Designing a nanobody against a Pseudomonadota integrase

The target is an integrase from Pseudomonadota, or possibly one domain of it: MKLFPTRNPSARAAAHRAMAKSALFSDSSAAVRLKRYNHHIEKARALEAEQVHIRRSRLMKAYDTLRAENAEVSQ

The binder starts as this 120-residue nanobody: QVQLQESGGGLVQAGGSLRLSCAASGSFFDILSNDWDRQAPGKQRELVATIFSGGSTNYADSVKGRFTISRDNAKNTVYLQMNSLKPEDTAVYYCNALIELSGDYVKVYWGQGTQVTVSS

Residues are numbered sequentially along each chain, not by an antibody scheme. All structures and binding outcomes here are computed, and none has been tested experimentally.

The site combines helical target residues (R17, L24, F25, A30, A31, R33, L34, Y37, I41 and R45) with a loop from S26 to S29. In the binder's CDR1, S33 hydrogen-bonds to target R33, while D35 forms a salt bridge with that arginine and a hydrogen bond to the A30 backbone. In CDR2, F52 rests on target F25. In CDR3, L98, V106 and V108 gather around target L34, with V106 also meeting Y37, and D104 pairs with target R17 and R45.

Each mutant is built on the best design so far, called the template, and compared with it. Swaps always name binder residues.

Is it true that G54N/V106I would leave binding unaffected? No, binding is predicted to rise. In CDR2, N54 brushes target F25, where glycine had no steady contact. In CDR3, I106 keeps valine's contacts with target L34 and Y37 and also reaches L24. The extra carbon plausibly fills this hydrophobic patch better, though the swaps are not tested separately. This mutant becomes the template.

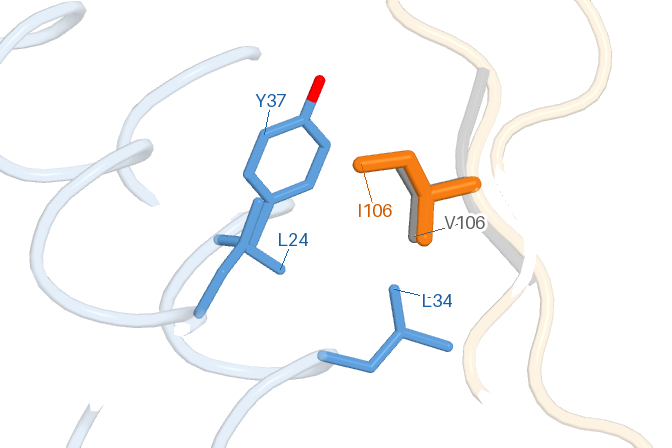
V106I beside target L24, L34 and Y37, with the old side chain gray, the new one orange and target residues blue, as in all close-ups. Here and below, any dashes link polar atoms that lie close in one sampled model; the discussion ignores those that don't recur across predictions.

Judge the L32Y/I106N mutant: does predicted binding drop? Yes, it drops. Y32 in CDR1 lies against target L24 and F25, where leucine only grazed L24, and binder L98 and V108 pick up target L24 and A30, respectively. But N106 keeps only Y37, losing L24 and L34. A polar amide probably suits that patch too poorly for the gains to compensate. The template stays.

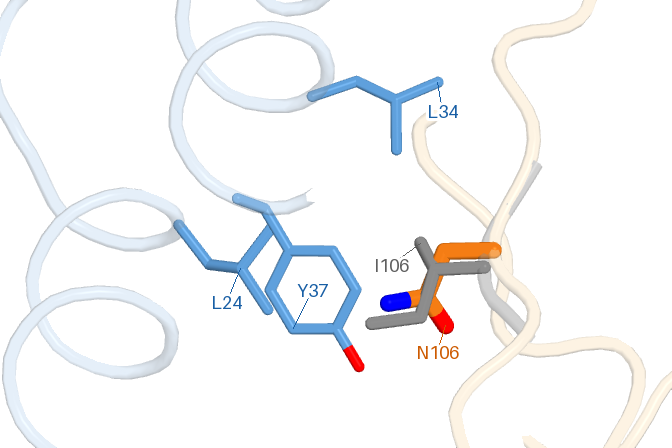
I106N with target L24, L34 and Y37.

Is binding preserved, improved or reduced following D35W/F52M/L98S? It is predicted to be sharply reduced, and the mutant has no reliable placement on the target. Tryptophan cannot supply D35's salt bridge to target R33, methionine lacks the ring that lay on F25 and R33, and serine offers L34 little hydrophobic surface. Any of these could be responsible, and none is kept.

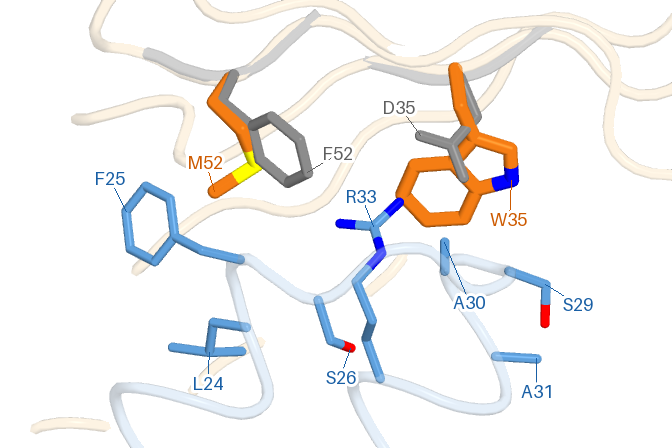
F52M and D35W, laid onto the template's pose, near target F25, A30 and R33.

Does N58D/D104S confer improved recognition of the target? No, predicted recognition worsens greatly, leaving the binding arrangement uncertain. In the template, D104 bridges to target R17 and R45, makes a backbone hydrogen bond with Y37, and sits against I41 and R45. Serine removes its charge, while D58 in CDR2 puts a negative charge where asparagine skimmed target D27. Both look electrostatically unfavorable, and both are discarded.

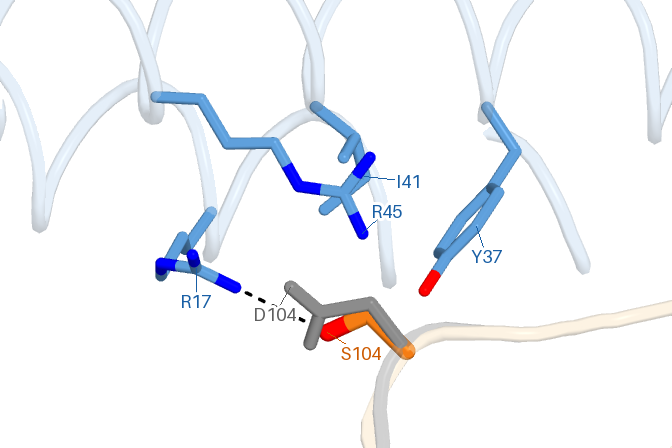
D104S with target R17, Y37, I41 and R45.

Following F52D/D104Y/I106F, how does the binder compare with the template? It is predicted to bind far worse, with no trustworthy docked structure. The swaps replace the ring on target F25 with a charge, remove the acid between R17 and R45, and add bulk beside L24, L34 and Y37. With so much disturbed, no single cause emerges. The template stands.

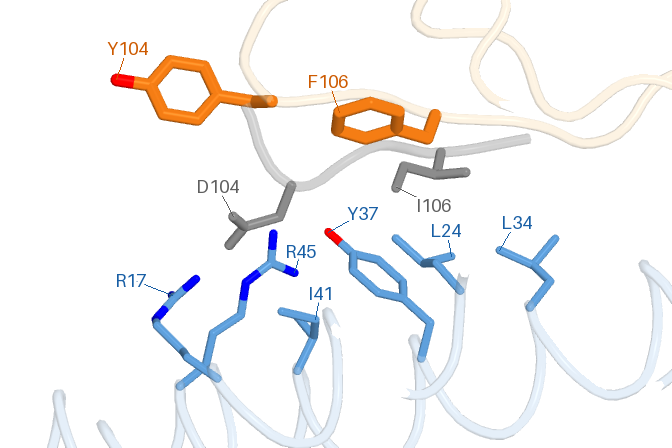
D104Y and I106F, laid onto the template's pose, among target R17, L24, L34, Y37, I41 and R45.

Is it true that T50I/L98F would leave binding unaffected? No, predicted binding falls steeply, and the complex cannot be modeled with confidence. T50 in CDR2 only brushes target R33, while L98 presses on L34. Both replacements are hydrophobic, so a rigid ring may crowd position 98, or the hydroxyl at 50 may matter more than its light contact suggests. Neither is retained.

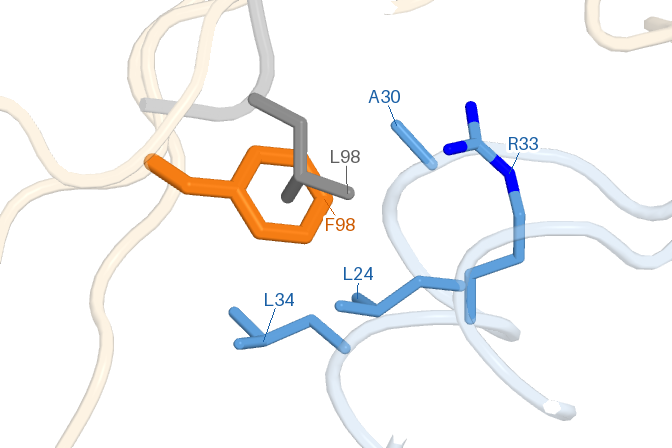
L98F with target L24, A30, R33 and L34.

Judge the L98I/I106F mutant: does predicted binding drop? Yes, it drops. I98 shifts from target L34 to L24, A30 and R33, and F106 keeps L24 and Y37 but also loses L34. Binder L32 gains packing against L24 and F25, while D104 loses its packing against I41 and R45. The new shapes seem to seat CDR3 less well, even though they remain hydrophobic. The template is unchanged.

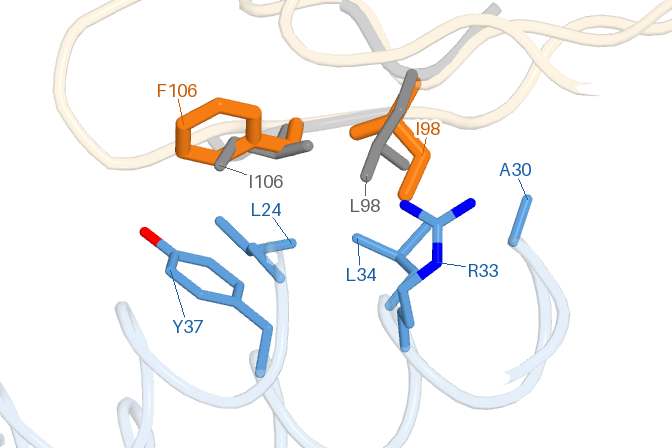
L98I and I106F with target L24, A30, R33, L34 and Y37.

Is binding preserved, improved or reduced following F52L/N58K/L98T? It is predicted to be greatly reduced, with no dependable binding position. Lysine at 58 could in principle complement target D27. However, leucine at 52 gives up the flat ring against F25 and R33, and threonine at 98 is shorter and more polar than the leucine that met L34. Those losses may outweigh any attraction, and the mutant is set aside.

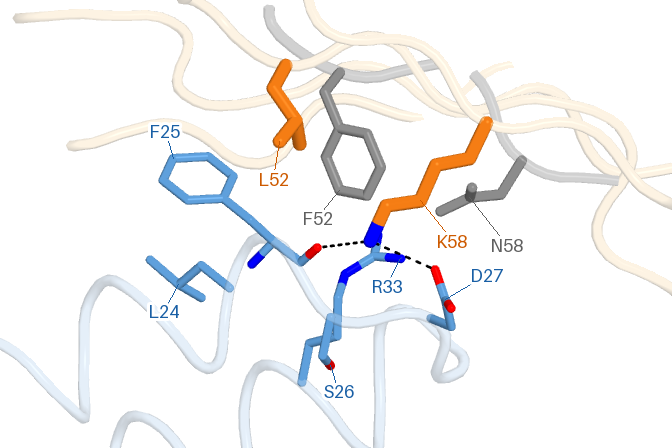
F52L and N58K near target F25, D27 and R33.

Does F52L/D104E confer improved recognition? No, recognition is predicted to be far poorer, and the mutant's placement is unresolved. Glutamate keeps the charge that pairs with target R17 and R45 but carries it one carbon farther out. That may spoil the geometry, or losing the ring on F25 may be enough alone. Neither swap goes forward.

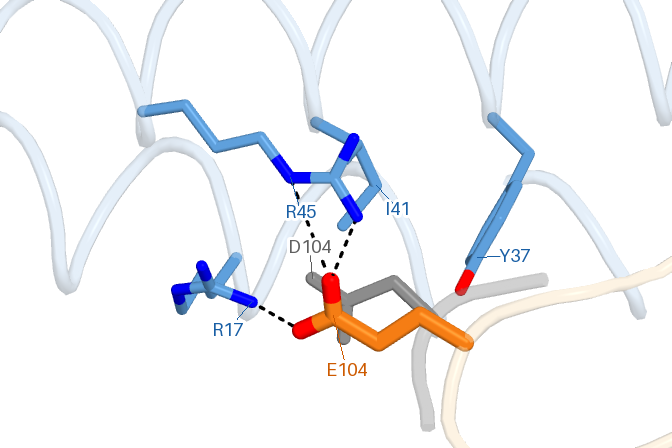
D104E with target R17, Y37, I41 and R45.

Following S33D/D35E, how does the binder compare with the template? Its predicted binding is much weaker, without a credible docked arrangement. More acid beside target R33 might sound attractive, but S33 and D35 already engage that arginine, and D35 also reaches the A30 backbone. Neighboring acids may repel each other, or the longer glutamate may overshoot. The template stays.

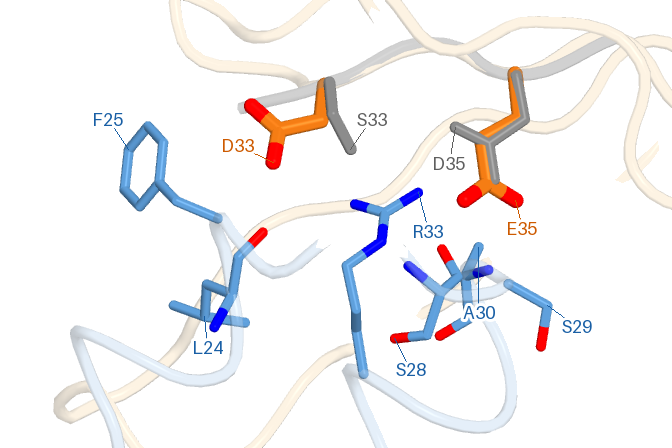
S33D and D35E, laid onto the template's pose, near target A30 and R33.

Is it true that F52L/D104S would leave binding unaffected? No, it is expected to fall heavily, again with no reliable model of the complex. The binder gives up its ring against target F25 and R33 along with its charge against R17 and R45. Each swap has appeared in other weakened mutants, but never alone, so their shares remain unknown. Both are dropped.

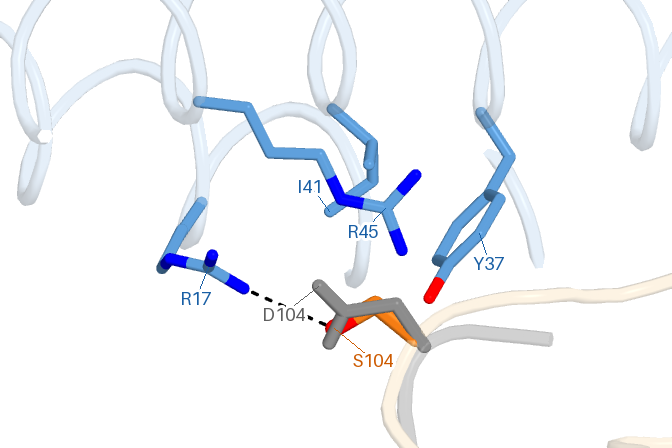
D104S beside target R17, Y37, I41 and R45.

Judge the F52Y/I106S mutant: does predicted binding drop? Yes, steeply, and its position on the target becomes uncertain. Tyrosine preserves the ring that meets target F25 and R33, whereas serine removes most of the hydrophobic side chain covering L24, L34 and Y37. Serine is the likelier cause, in keeping with the earlier asparagine at 106, though this pair cannot establish that. The template holds.

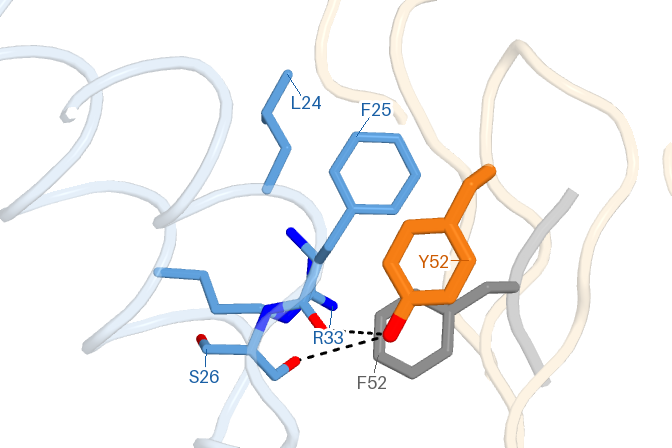
F52Y with target L24, F25, S26 and R33.

Is binding preserved, improved or reduced following L98Y/I106W/K107V? The prediction is a large reduction, with no settled binding arrangement. All these CDR3 positions border target L34, although K107 scarcely meets it. Large rings at 98 and 106 may overfill a space that leucine and isoleucine fit. The swaps are left behind.

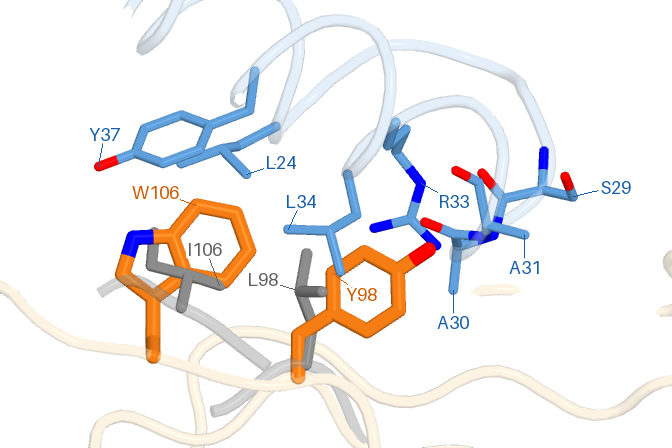
L98Y and I106W, laid onto the template's pose, near target L24, A30, L34 and Y37.

Does F52Y/S56R confer improved recognition? Yes, predicted recognition improves. Y52 retains the packing against target F25 and R33 and adds a hydrogen bond to the S26 backbone. Also in CDR2, S56 had no steady contact, but R56 forms a salt bridge with target D27 and a hydrogen bond to the F25 backbone. Both appear to supply polar partners for the target's loop and its edge. Tyrosine is evidently tolerated, which strengthens the case against I106S. This mutant becomes the template.

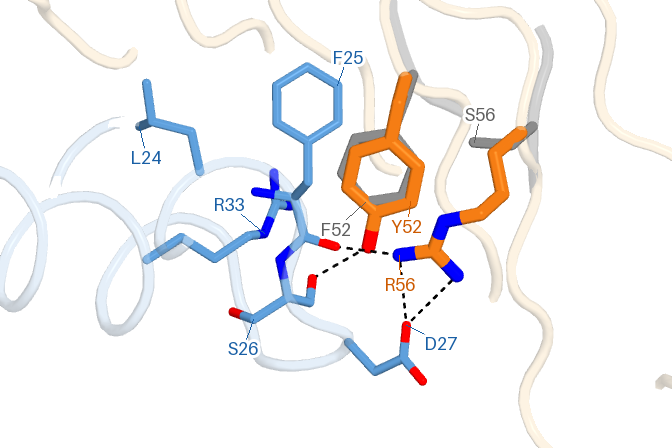
F52Y and S56R with target F25, S26, D27 and R33.

Following S53G/L98R, how does the binder compare with the new template? It is predicted to bind far worse and cannot be placed with confidence. Arginine brings a long, charged side chain to the spot where leucine met target L34, close to the positive R33. Glycine removes a faint contact with F25 and may loosen CDR2. The arginine seems the greater liability, but neither is kept.

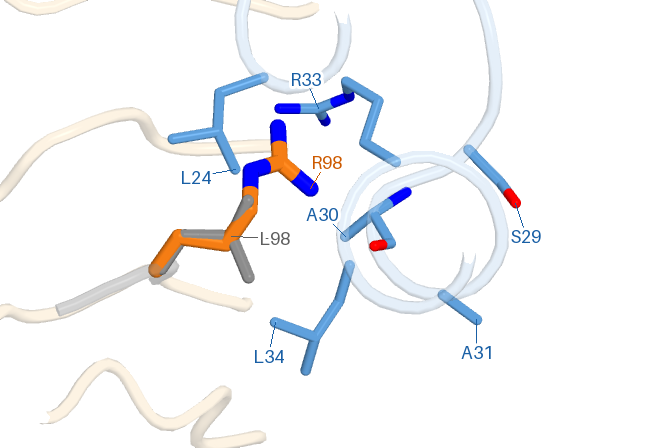
L98R, laid onto the template's pose, near target A30, R33 and L34.

Is it true that L101I/K107G/V108Q would leave binding unaffected? No, binding is predicted to rise. In this template and the mutant alike, CDR3 positions 101 and 107 have no steady target contact. Q108 rests on target A30, whereas valine rested on L34, and binder D35 loses its hydrogen bond to the A30 backbone. These contacts do not explain the gain, though a change in loop shape might. All three swaps enter the template.

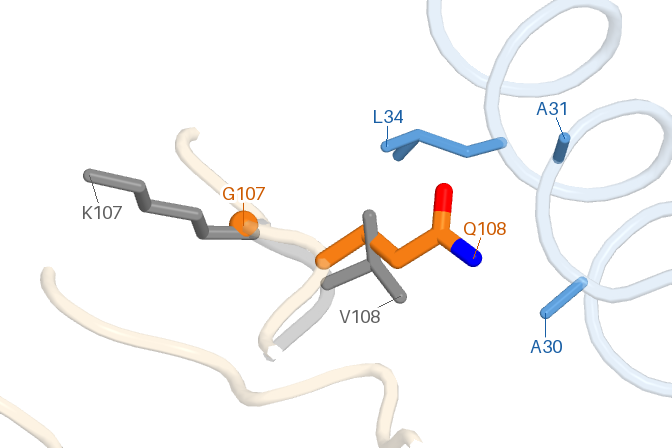
V108Q and K107G with target A30, A31 and L34.

Judge the N54M/L98Y mutant: does predicted binding drop? Yes, by a large margin, and no convincing placement remains. In the current template, N54 lies against target F25, and L98 against A30 and L34. Methionine could plausibly suit F25, so suspicion falls more on crowding by tyrosine, as with the other rings tried at 98. The template is retained.

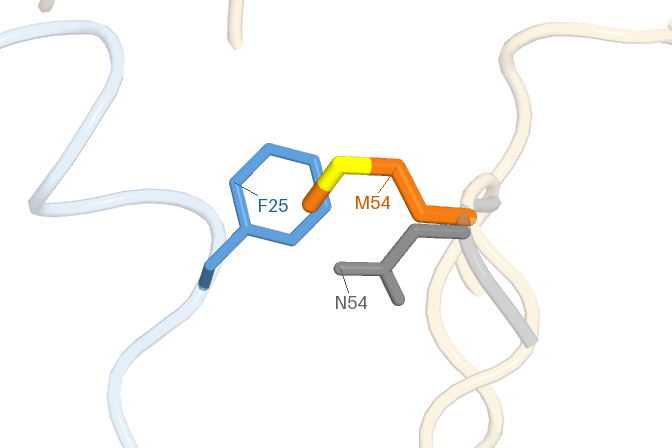
N54M, laid onto the template's pose, beside target F25.

Is binding preserved, improved or reduced following F29L/D30G? It is predicted to be essentially preserved. Neither CDR1 position makes steady contact with the target before or after the swaps, which probably explains the tolerance. With no clear gain, the template stays.

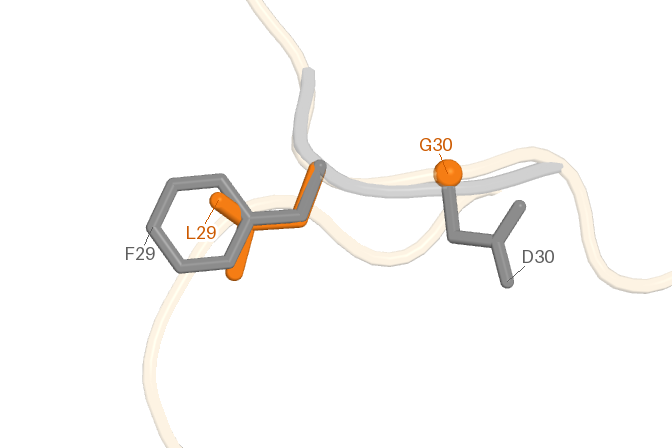
F29L and D30G, with no target residue close enough to draw.

The best design overall carries F52Y/G54N/S56R/L101I/V106I/K107G/V108Q. It is predicted to bind far better than the starting nanobody, although its modeled interface is only moderately certain.

Its sequence is: QVQLQESGGGLVQAGGSLRLSCAASGSFFDILSNDWDRQAPGKQRELVATIYSNGRTNYADSVKGRFTISRDNAKNTVYLQMNSLKPEDTAVYYCNALIEISGDYIGQYWGQGTQVTVSS

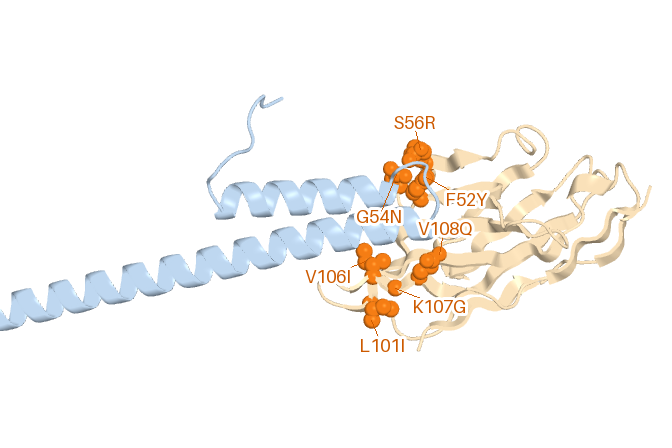
The whole final complex, with the target pale blue, the binder pale orange and side chains that differ from the start as orange spheres.

What does this target want from a binder? Since every mutant combines swaps, the preferences at individual positions are inferences. The predictions favor medium-sized aliphatic side chains on its hydrophobic patch: binder L98 against target A30 and L34, and I106 against L24, L34 and Y37, with Q108 alongside on A30. They favor short acids facing its arginines, D104 for R17 and R45 and D35 for R33, supported by a hydrogen bond from binder S33. Around target F25 and the adjoining loop, they favor an aromatic ring at 52, with tyrosine also able to bond to the S26 backbone, together with N54 against F25 and R56 paired with D27.

The predictions argue against polar or bulky aromatic residues at 106, replacing the leucine at 98, removing the ring at 52, and lengthening or neutralizing the acids at 35 and 104. Matching charge or hydrophobicity does not appear sufficient here, because the favored side chains also seem to match the site in length and shape.